The target is the putative deoxyribonuclease YcfH from Eubacteriales, possibly a single domain of it.

Target sequence: MIWDTHAHLDDLVYKEDFLEVVERMKSSGISRMTNVGYDLPSSERSVKLAQDYDFIYAAIGVHPHNAEEANDDTWERLLELVKKSKVLAWGEIGLDYYRDLSPRLIQKEVFIQQIKLANEVGLPIVIHNRDAHQDVLEIIKTTPLNTAEYFIAIRDLGKWQRFS

Starting minibinder: MSDFSLGLYNKDGSPYYVIFDENGNSISYSEVLESFSIEQLSELLDNFDILREIEPIDNLSFDSDEEKQEMKDFLEEVKRRVEESR

Here is the predicted structure of the unmutated complex.
């Protein structure tokens, strides 16, 4: 249940029916939600949302689509952000060879870097894998995660547009 | 169609995995076989192969030998359907 909502609920907070969306999710058996970042700004918004609402938790990270945007400042800021309470996972991270929106070498470097950061802070990871099976497997085997907890999100689970 | 996810948990030192439907609810093997498209089954199989390299099925925590066999039977059926669709 913990990873039910790979959503950007911060987009929904501006809607008048946000509480109704939350109530529908609770009635369907969802008691906690994880808002999943995909870059530094969305990760910051996820943590803020988790701090504003008791039932919301955050995951923080840089999605393969945004891999080219990452730099040393990104990592420093994410490491500060993870110290906030209610950050449950490092994610969404991984490889997307279907859309191929960032160079594959950069996607791999950023994925590996983030596994290492997750190990530094003791978090599980949320993996995005699309058409990149062999490289995802190789990276996970050569850069193992200390927690041994992996969540693989199929297609983009971070959208809540359907509740609007 | 709808997204799903595959989780490998190890919180109590007893590894297990869960399949989640588009709403984040756990979903049974029979429900997966009834509702997933061939494309979704293929993606599930590919990503389960990743998790099997991390935690082989023989290392997973099951409540019974029957549950272990149910997972093996499920994965063989998924594999059969995906291969027959080629």
């Amino acid at each position: 249940m913990i990873w039910d909502t790979h959503a950007h609920l911060d987009d929904l907070v501006y809607k008048e029916d946000f509480l109704e969306v939350v109530e529908r999710m609770k009635s369907s058996g969802i008691s906690r939600m994880t808002n999943v970042g995909y870059d530094l700004p969305s990760s910051e918004r996820s943590v803020k949302l988790a701090q504003d609402y008791d039932f919301i938790y955050a995951a923080i990270g840089v999605h393969p689509h945004n891999a080219e945007e990452a730099n040393d400042d990104t990592w420093e800021r994410l490491l500060e952000l993870v110290k906030k309470s209610k950050v449950l996972a490092w994610g969404e991270i991984g490889l997307d060879y279907y859309r191929d929106l960032s160079p594959r070498l950069i996607q791999k470097e950023v994925f590996i870097q983030q596994i290492k950061l997750a190990n530094e802070v003791g978090l599980p990871i949320v993996i995005h894998n699309r058409d990149a099976h062999q490289d995802v497997l190789e990276i996970i085997k050569t850069t193992p995660l200390n927690t041994a907890e992996y969540f693989i999100a199929i297609r983009d689970l971070g959208k809540w547009q359907r509740f609007s | 169609m709808s997204d799903f996810s595959l989780g490998l948990y190890n919180k109590d030192g007893s590894p297990y995995y869960v399949i989640f439907d588009e709403n984040g609810n756990s979903i049974s093997y029979s429900e997966v076989l009834e509702s997933f498209s061939i494309e979704q089954l293929s993606e599930l199989l590919d990503n389960f192969d990743i998790l099997r390299e991390i935690e082989p099925i023989d290392n997973l925590s099951f409540d019974s030998d029957e549950e272990k066999q149910e997972m093996k039977d499920f994965l063989e059926e998924v594999k059969r359907r995906v291969e027959e669709s080629r």

All structures and binding changes here come from computational predictions of each variant's interface, not from measurements.

## Variant 1: L8F and I50R

Between the starting design and the L8F/I50R variant, the starting design is by far the better predicted binder and remains the incumbent. Binder Leu8 pairs its backbone with target Tyr150, while helical Ile50 rests against target His133, Val136 and Leu137. The variant has no reliable placement. A charged arginine plausibly suits that largely hydrophobic patch poorly, though L8F may also contribute.

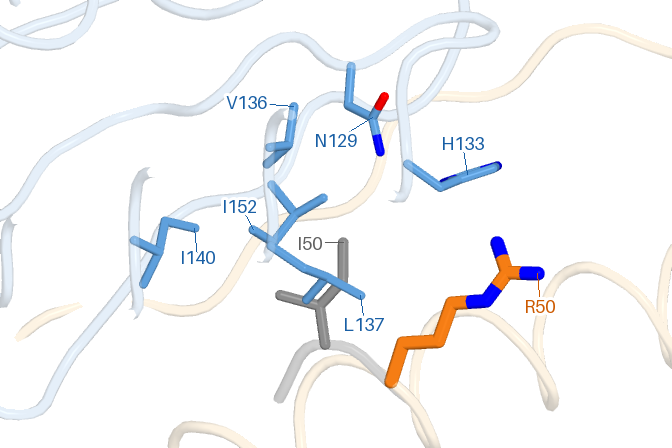
I50R near target His133, Val136 and Leu137, with the old side chain gray, the new one orange and target residues blue. The close-ups each come from a single predicted structure, whose polar contacts are dashed; the discussion ignores those that don't recur across predictions.

## Variant 2: L6F and L8Y

With L6F and L8Y, predicted recognition of the target is much poorer. The two leucines hydrogen-bond through their backbones to target Ile152 and Tyr150, joining strand to strand. No dependable complex emerges with the aromatics, whose bulk may hinder that pairing.

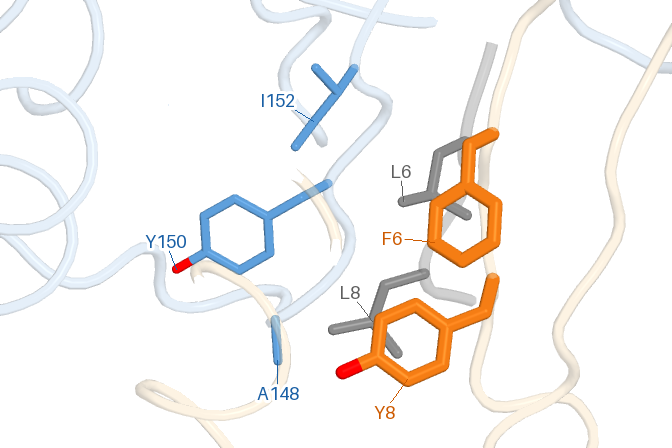
L6F and L8Y overlaid on the incumbent's pose, near target Tyr150 and Ile152.

## Variant 3: N10G and E53Y

Together, N10G and E53Y appear to compromise predicted binding. Binder Gly10 lacks Asn10's backbone hydrogen bond to target Glu149. On the helix, Tyr53 touches target Leu137, Ile140 and Lys141, but cannot make Glu53's salt bridge to Lys141. The binder shifts, its Lys11 gaining contacts with target Ala148 and Tyr150 as its Asp3 loosens. The added packing apparently does not repay the lost polar bonds.

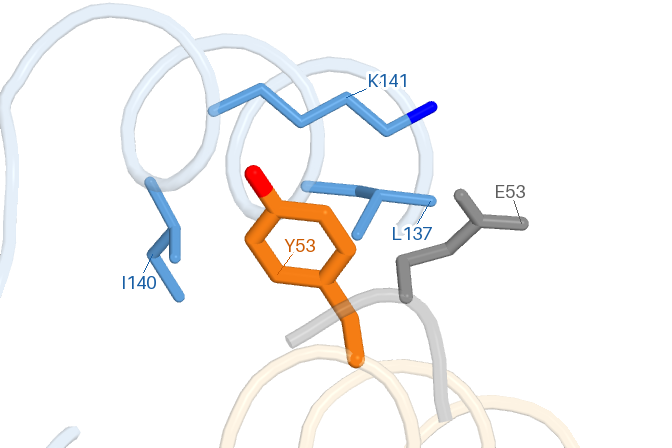
E53Y beside target Leu137, Ile140 and Lys141.

## Variant 4: L6I and E53L

After L6I and E53L, the binder is expected to bind far more loosely. Binder position 6 pairs with target Ile152 in the incumbent, and leucine at 53 removes the charge facing target Lys141. That loss is a possible cause, but the variant's position is too uncertain to tell.

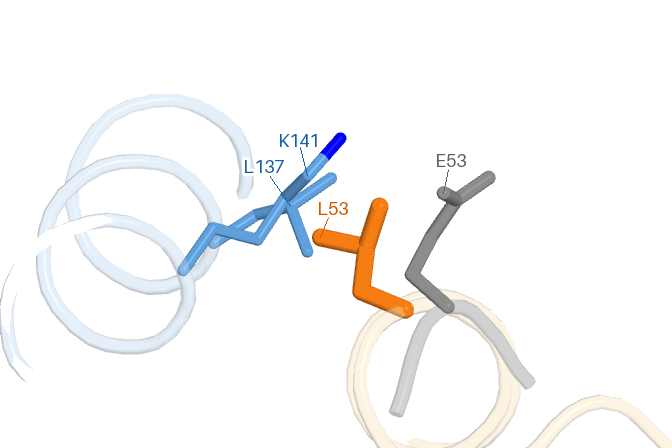
E53L overlaid on the incumbent's pose, near target Leu137 and Lys141.

## Variant 5: L8F and K11G

Of the incumbent and the L8F/K11G variant, the incumbent is predicted to bind much better. Binder Lys11 only grazes target Glu149, whereas Leu8 pairs with target Tyr150. The variant finds no settled position. A ring at 8 is again suspect, although glycine could also make the strand too flexible.

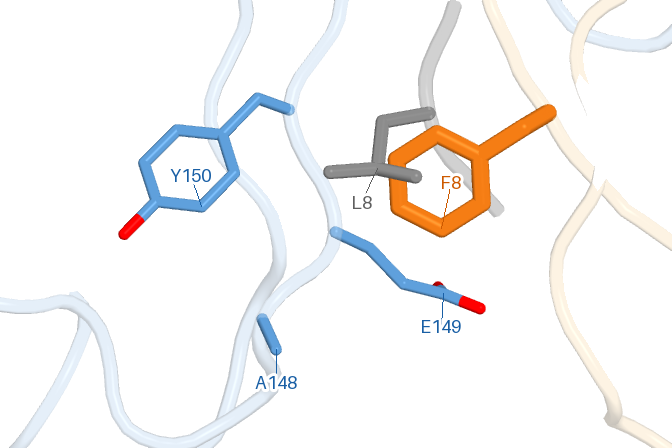
L8F overlaid on the incumbent's pose, near target Ala148, Glu149 and Tyr150.

## Variant 6: F20V and N47L

In the F20V/N47L variant, modelled recognition is far weaker. Binder position 20, on the second strand, makes no lasting target contact with either residue. Helical Asn47 hydrogen-bonds to target Asn129 and touches Ile152 and Ile154, but Leu47 keeps only Ile154. The binder shifts, and its Ile50 leaves target Leu137. The amide may help position the helix.

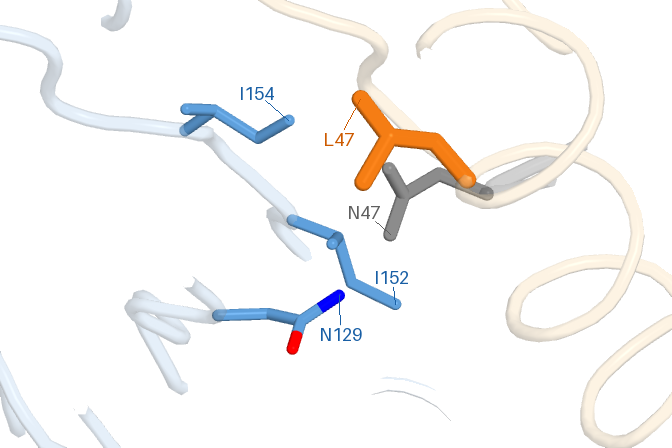
N47L among target Asn129, Ile152 and Ile154.

## Variant 7: K11I and N23D

K11I with N23D appears to harm computed binding severely. Binder Ile11 gives up lysine's faint contact with target Glu149. Loop residue 23 still brushes target Asp4 and Ile30, but no longer Arg162. Both edits make the binder more negative near acidic target residues, which may hurt, but such small contact changes hardly explain the drop.

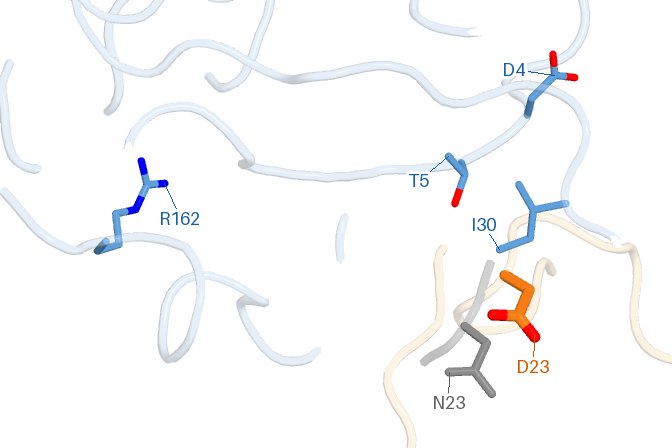
N23D near target Asp4, Thr5, Ile30 and Arg162.

## Variant 8: F4M and L8K

After F4M and L8K, predicted binding is much looser. Binder Phe4 both pairs with target Ile154 and leans against it, and Leu8 pairs with target Tyr150. The variant cannot be placed with certainty. Losing the ring or adding a charge could each unsettle the strand.

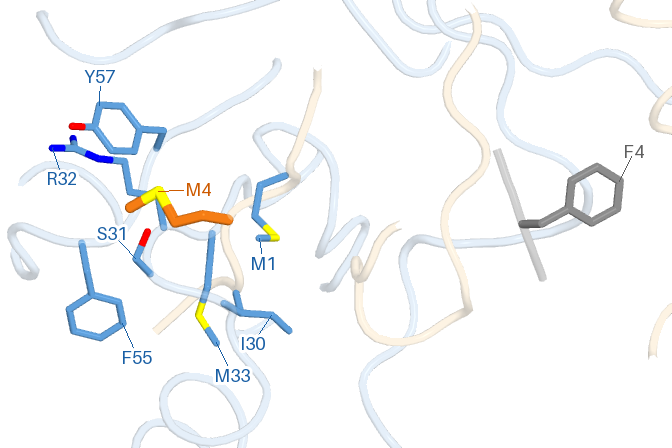
F4M overlaid on the incumbent's pose, with target Met1, Ile30, Met33 and Phe55 among the residues drawn.

## Variant 9: L8M and Y9F

Comparing the L8M/Y9F variant with the incumbent, the prediction strongly favors the incumbent. Binder Met8 keeps the backbone pairing with target Tyr150 and adds packing there. Phe9 retains Tyr9's contact with target Phe151 and also reaches Glu149. Elsewhere, hydrogen bonds from binder Asp3 to target Leu157 and from binder Asp46 to target His133 disappear. The local contacts do not explain the result.

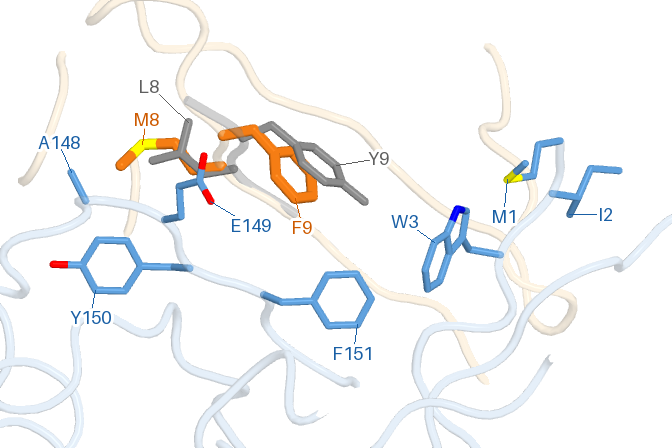
L8M and Y9F beside target Glu149, Tyr150 and Phe151.

## Variant 10: D3L and N25F

With the loop edits D3L and N25F, recognition is predicted to fall sharply. Binder Asp3 hydrogen-bonds to the backbone of target Asp156 and Leu157, which a leucine side chain cannot do. Binder Asn25 only skims target Met1, Asp4 and Ser28. No trustworthy arrangement emerges, so the two effects remain unresolved.

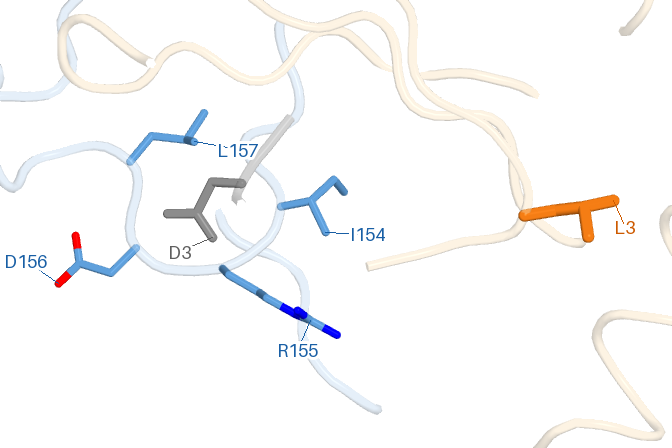
D3L overlaid on the incumbent's pose, near target Arg155, Asp156 and Leu157.

## Variant 11: N47L and I54L

N47L and I54L appear to cost a great deal of predicted binding. Binder Leu54 keeps Ile54's contacts with target Ile140 and Tyr150 and adds Leu145. Leu47 touches target Ile152 and Ile154 but has no hydrogen bond to Asn129, and binder Ile50 again leaves target Leu137. The repeated pattern suggests that position 47 needs its polar group.

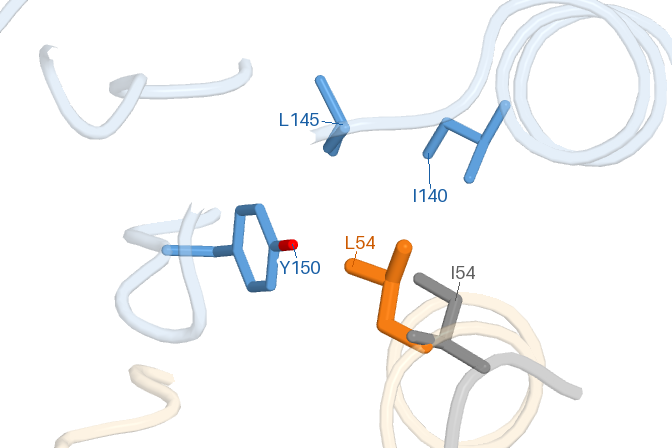
I54L among target Ile140, Leu145 and Tyr150.

## Variant 12: F4Y and L8Y

After F4Y and L8Y, the binder likely binds far more weakly in the model. Both edits put tyrosine on the pairing strand, opposite target Ile154 and Tyr150, and the resulting complex is poorly defined. Every replacement of binder Leu8 has accompanied a large drop, though always alongside another edit.

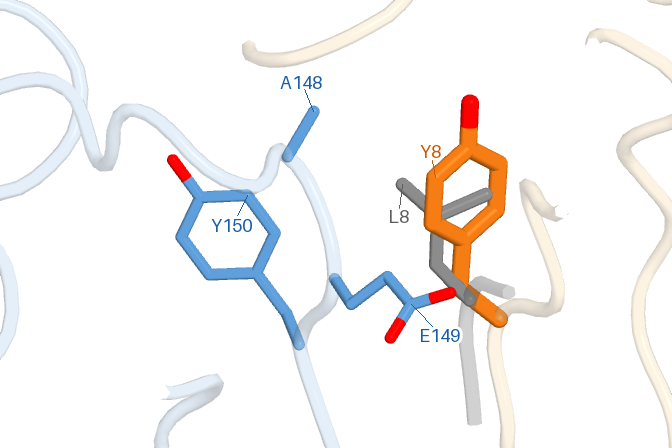
L8Y overlaid on the incumbent's pose, near target Ala148, Glu149 and Tyr150.

## Variant 13: L6I and G24A

Of the incumbent and the L6I/G24A variant, the better predicted binder is the variant, which becomes the incumbent. Binder Ile6 keeps the backbone pairing with target Ile152 and adds side-chain contact, fitting isoleucine's preference for strands. Where binder Gly24 only grazes target Asp4, Ala24 nestles against Trp3 and Asp4. Binder Ile50 also reaches target Ile152, while binder Asp3's bond to target Leu157 proves dispensable. Either edit may drive the gain, and L6I's presence here points toward E53L as the liability in variant 4.

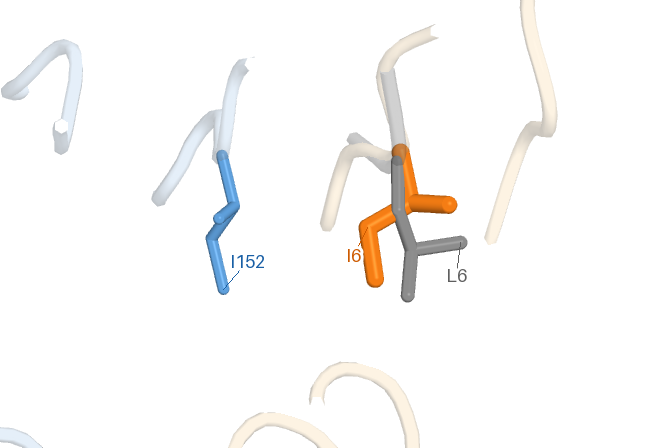
L6I beside target Ile152.

## Variant 14: Y9L and D49H

Adding Y9L and D49H improves predicted recognition, and both edits carry forward. Binder Leu9 touches target Glu149 as well as Phe151, and helical His49 settles against target His133, which Asp49 scarcely reaches. Binder Leu8 gains packing with target Tyr150, and binder Asn10 a hydrogen bond to target Ala148's backbone. The smaller leucine may let the strand seat more closely, but Phe9 reaches the same residues in variant 9, and His49 could be responsible instead.

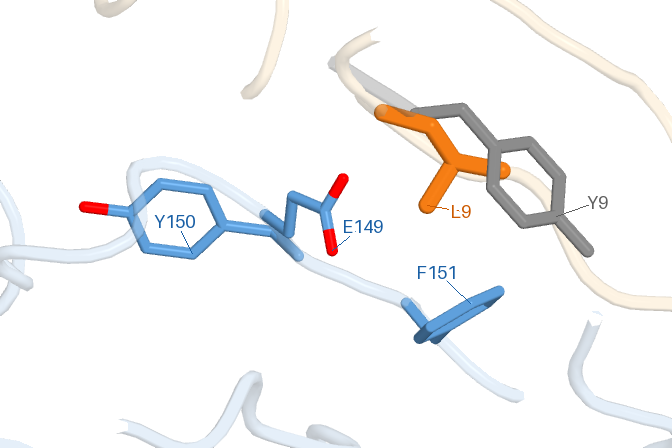
Y9L beside target Glu149, Tyr150 and Phe151.

## Variant 15: N10Q and N47L

N10Q with N47L appears to undermine modelled binding badly, so the incumbent stands. Binder Asn10 bonds to target Ala148 and Glu149, and Asn47 to target Asn129. The variant has no credible docking position. Glutamine may be too long for the first site, and leucine cannot supply the second bond.

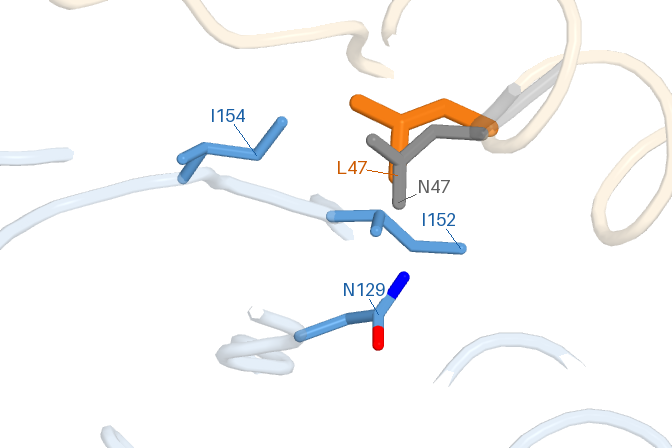
N47L near target Asn129, Ile152 and Ile154.

## What the target favors

The best predicted design carries L6I, G24A, Y9L and D49H: MSDFSIGLLNKDGSPYYVIFDENANSISYSEVLESFSIEQLSELLDNFHILREIEPIDNLSFDSDEEKQEMKDFLEEVKRRVEESR

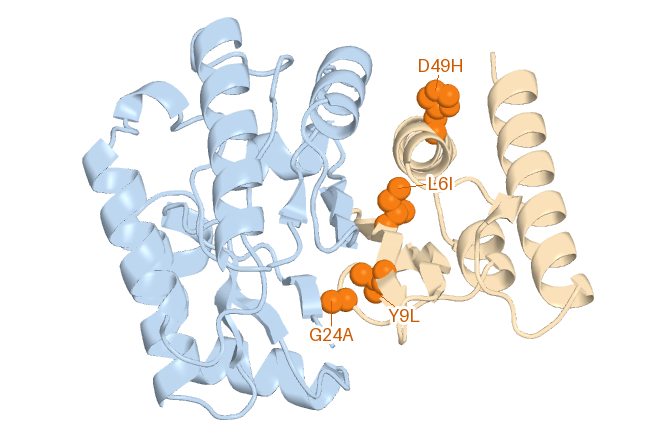
The final complex, with the target pale blue, the binder pale orange and side chains changed from the start as orange spheres.

The predictions favor a binder strand paired along target Tyr150, Ile152 and Ile154. Binder Phe4, Ile6 and Leu8 supply backbone bonds and hydrophobic packing, Leu9 meets target Phe151, and Asn10's short amide secures the end. Loop residues Asp3 and Ala24 add contacts with target Arg155 and Asp4, respectively.

On the binder helix, they favor aliphatic Ile50, Leu51 and Ile54 over the patch formed by target Val136, Leu137, Ile140, Tyr150 and Ile152. Polar residues border it: binder Asn47 bonds to target Asn129, His49 lies against target His133, and Glu53 bridges to target Lys141.

They disfavor replacing binder Leu8, putting charge at 50, or trading the polar groups at 3, 47 and 53 for hydrophobic ones. Because every edit comes paired, these remain inferences, and extra contacts alone do not ensure better predicted binding.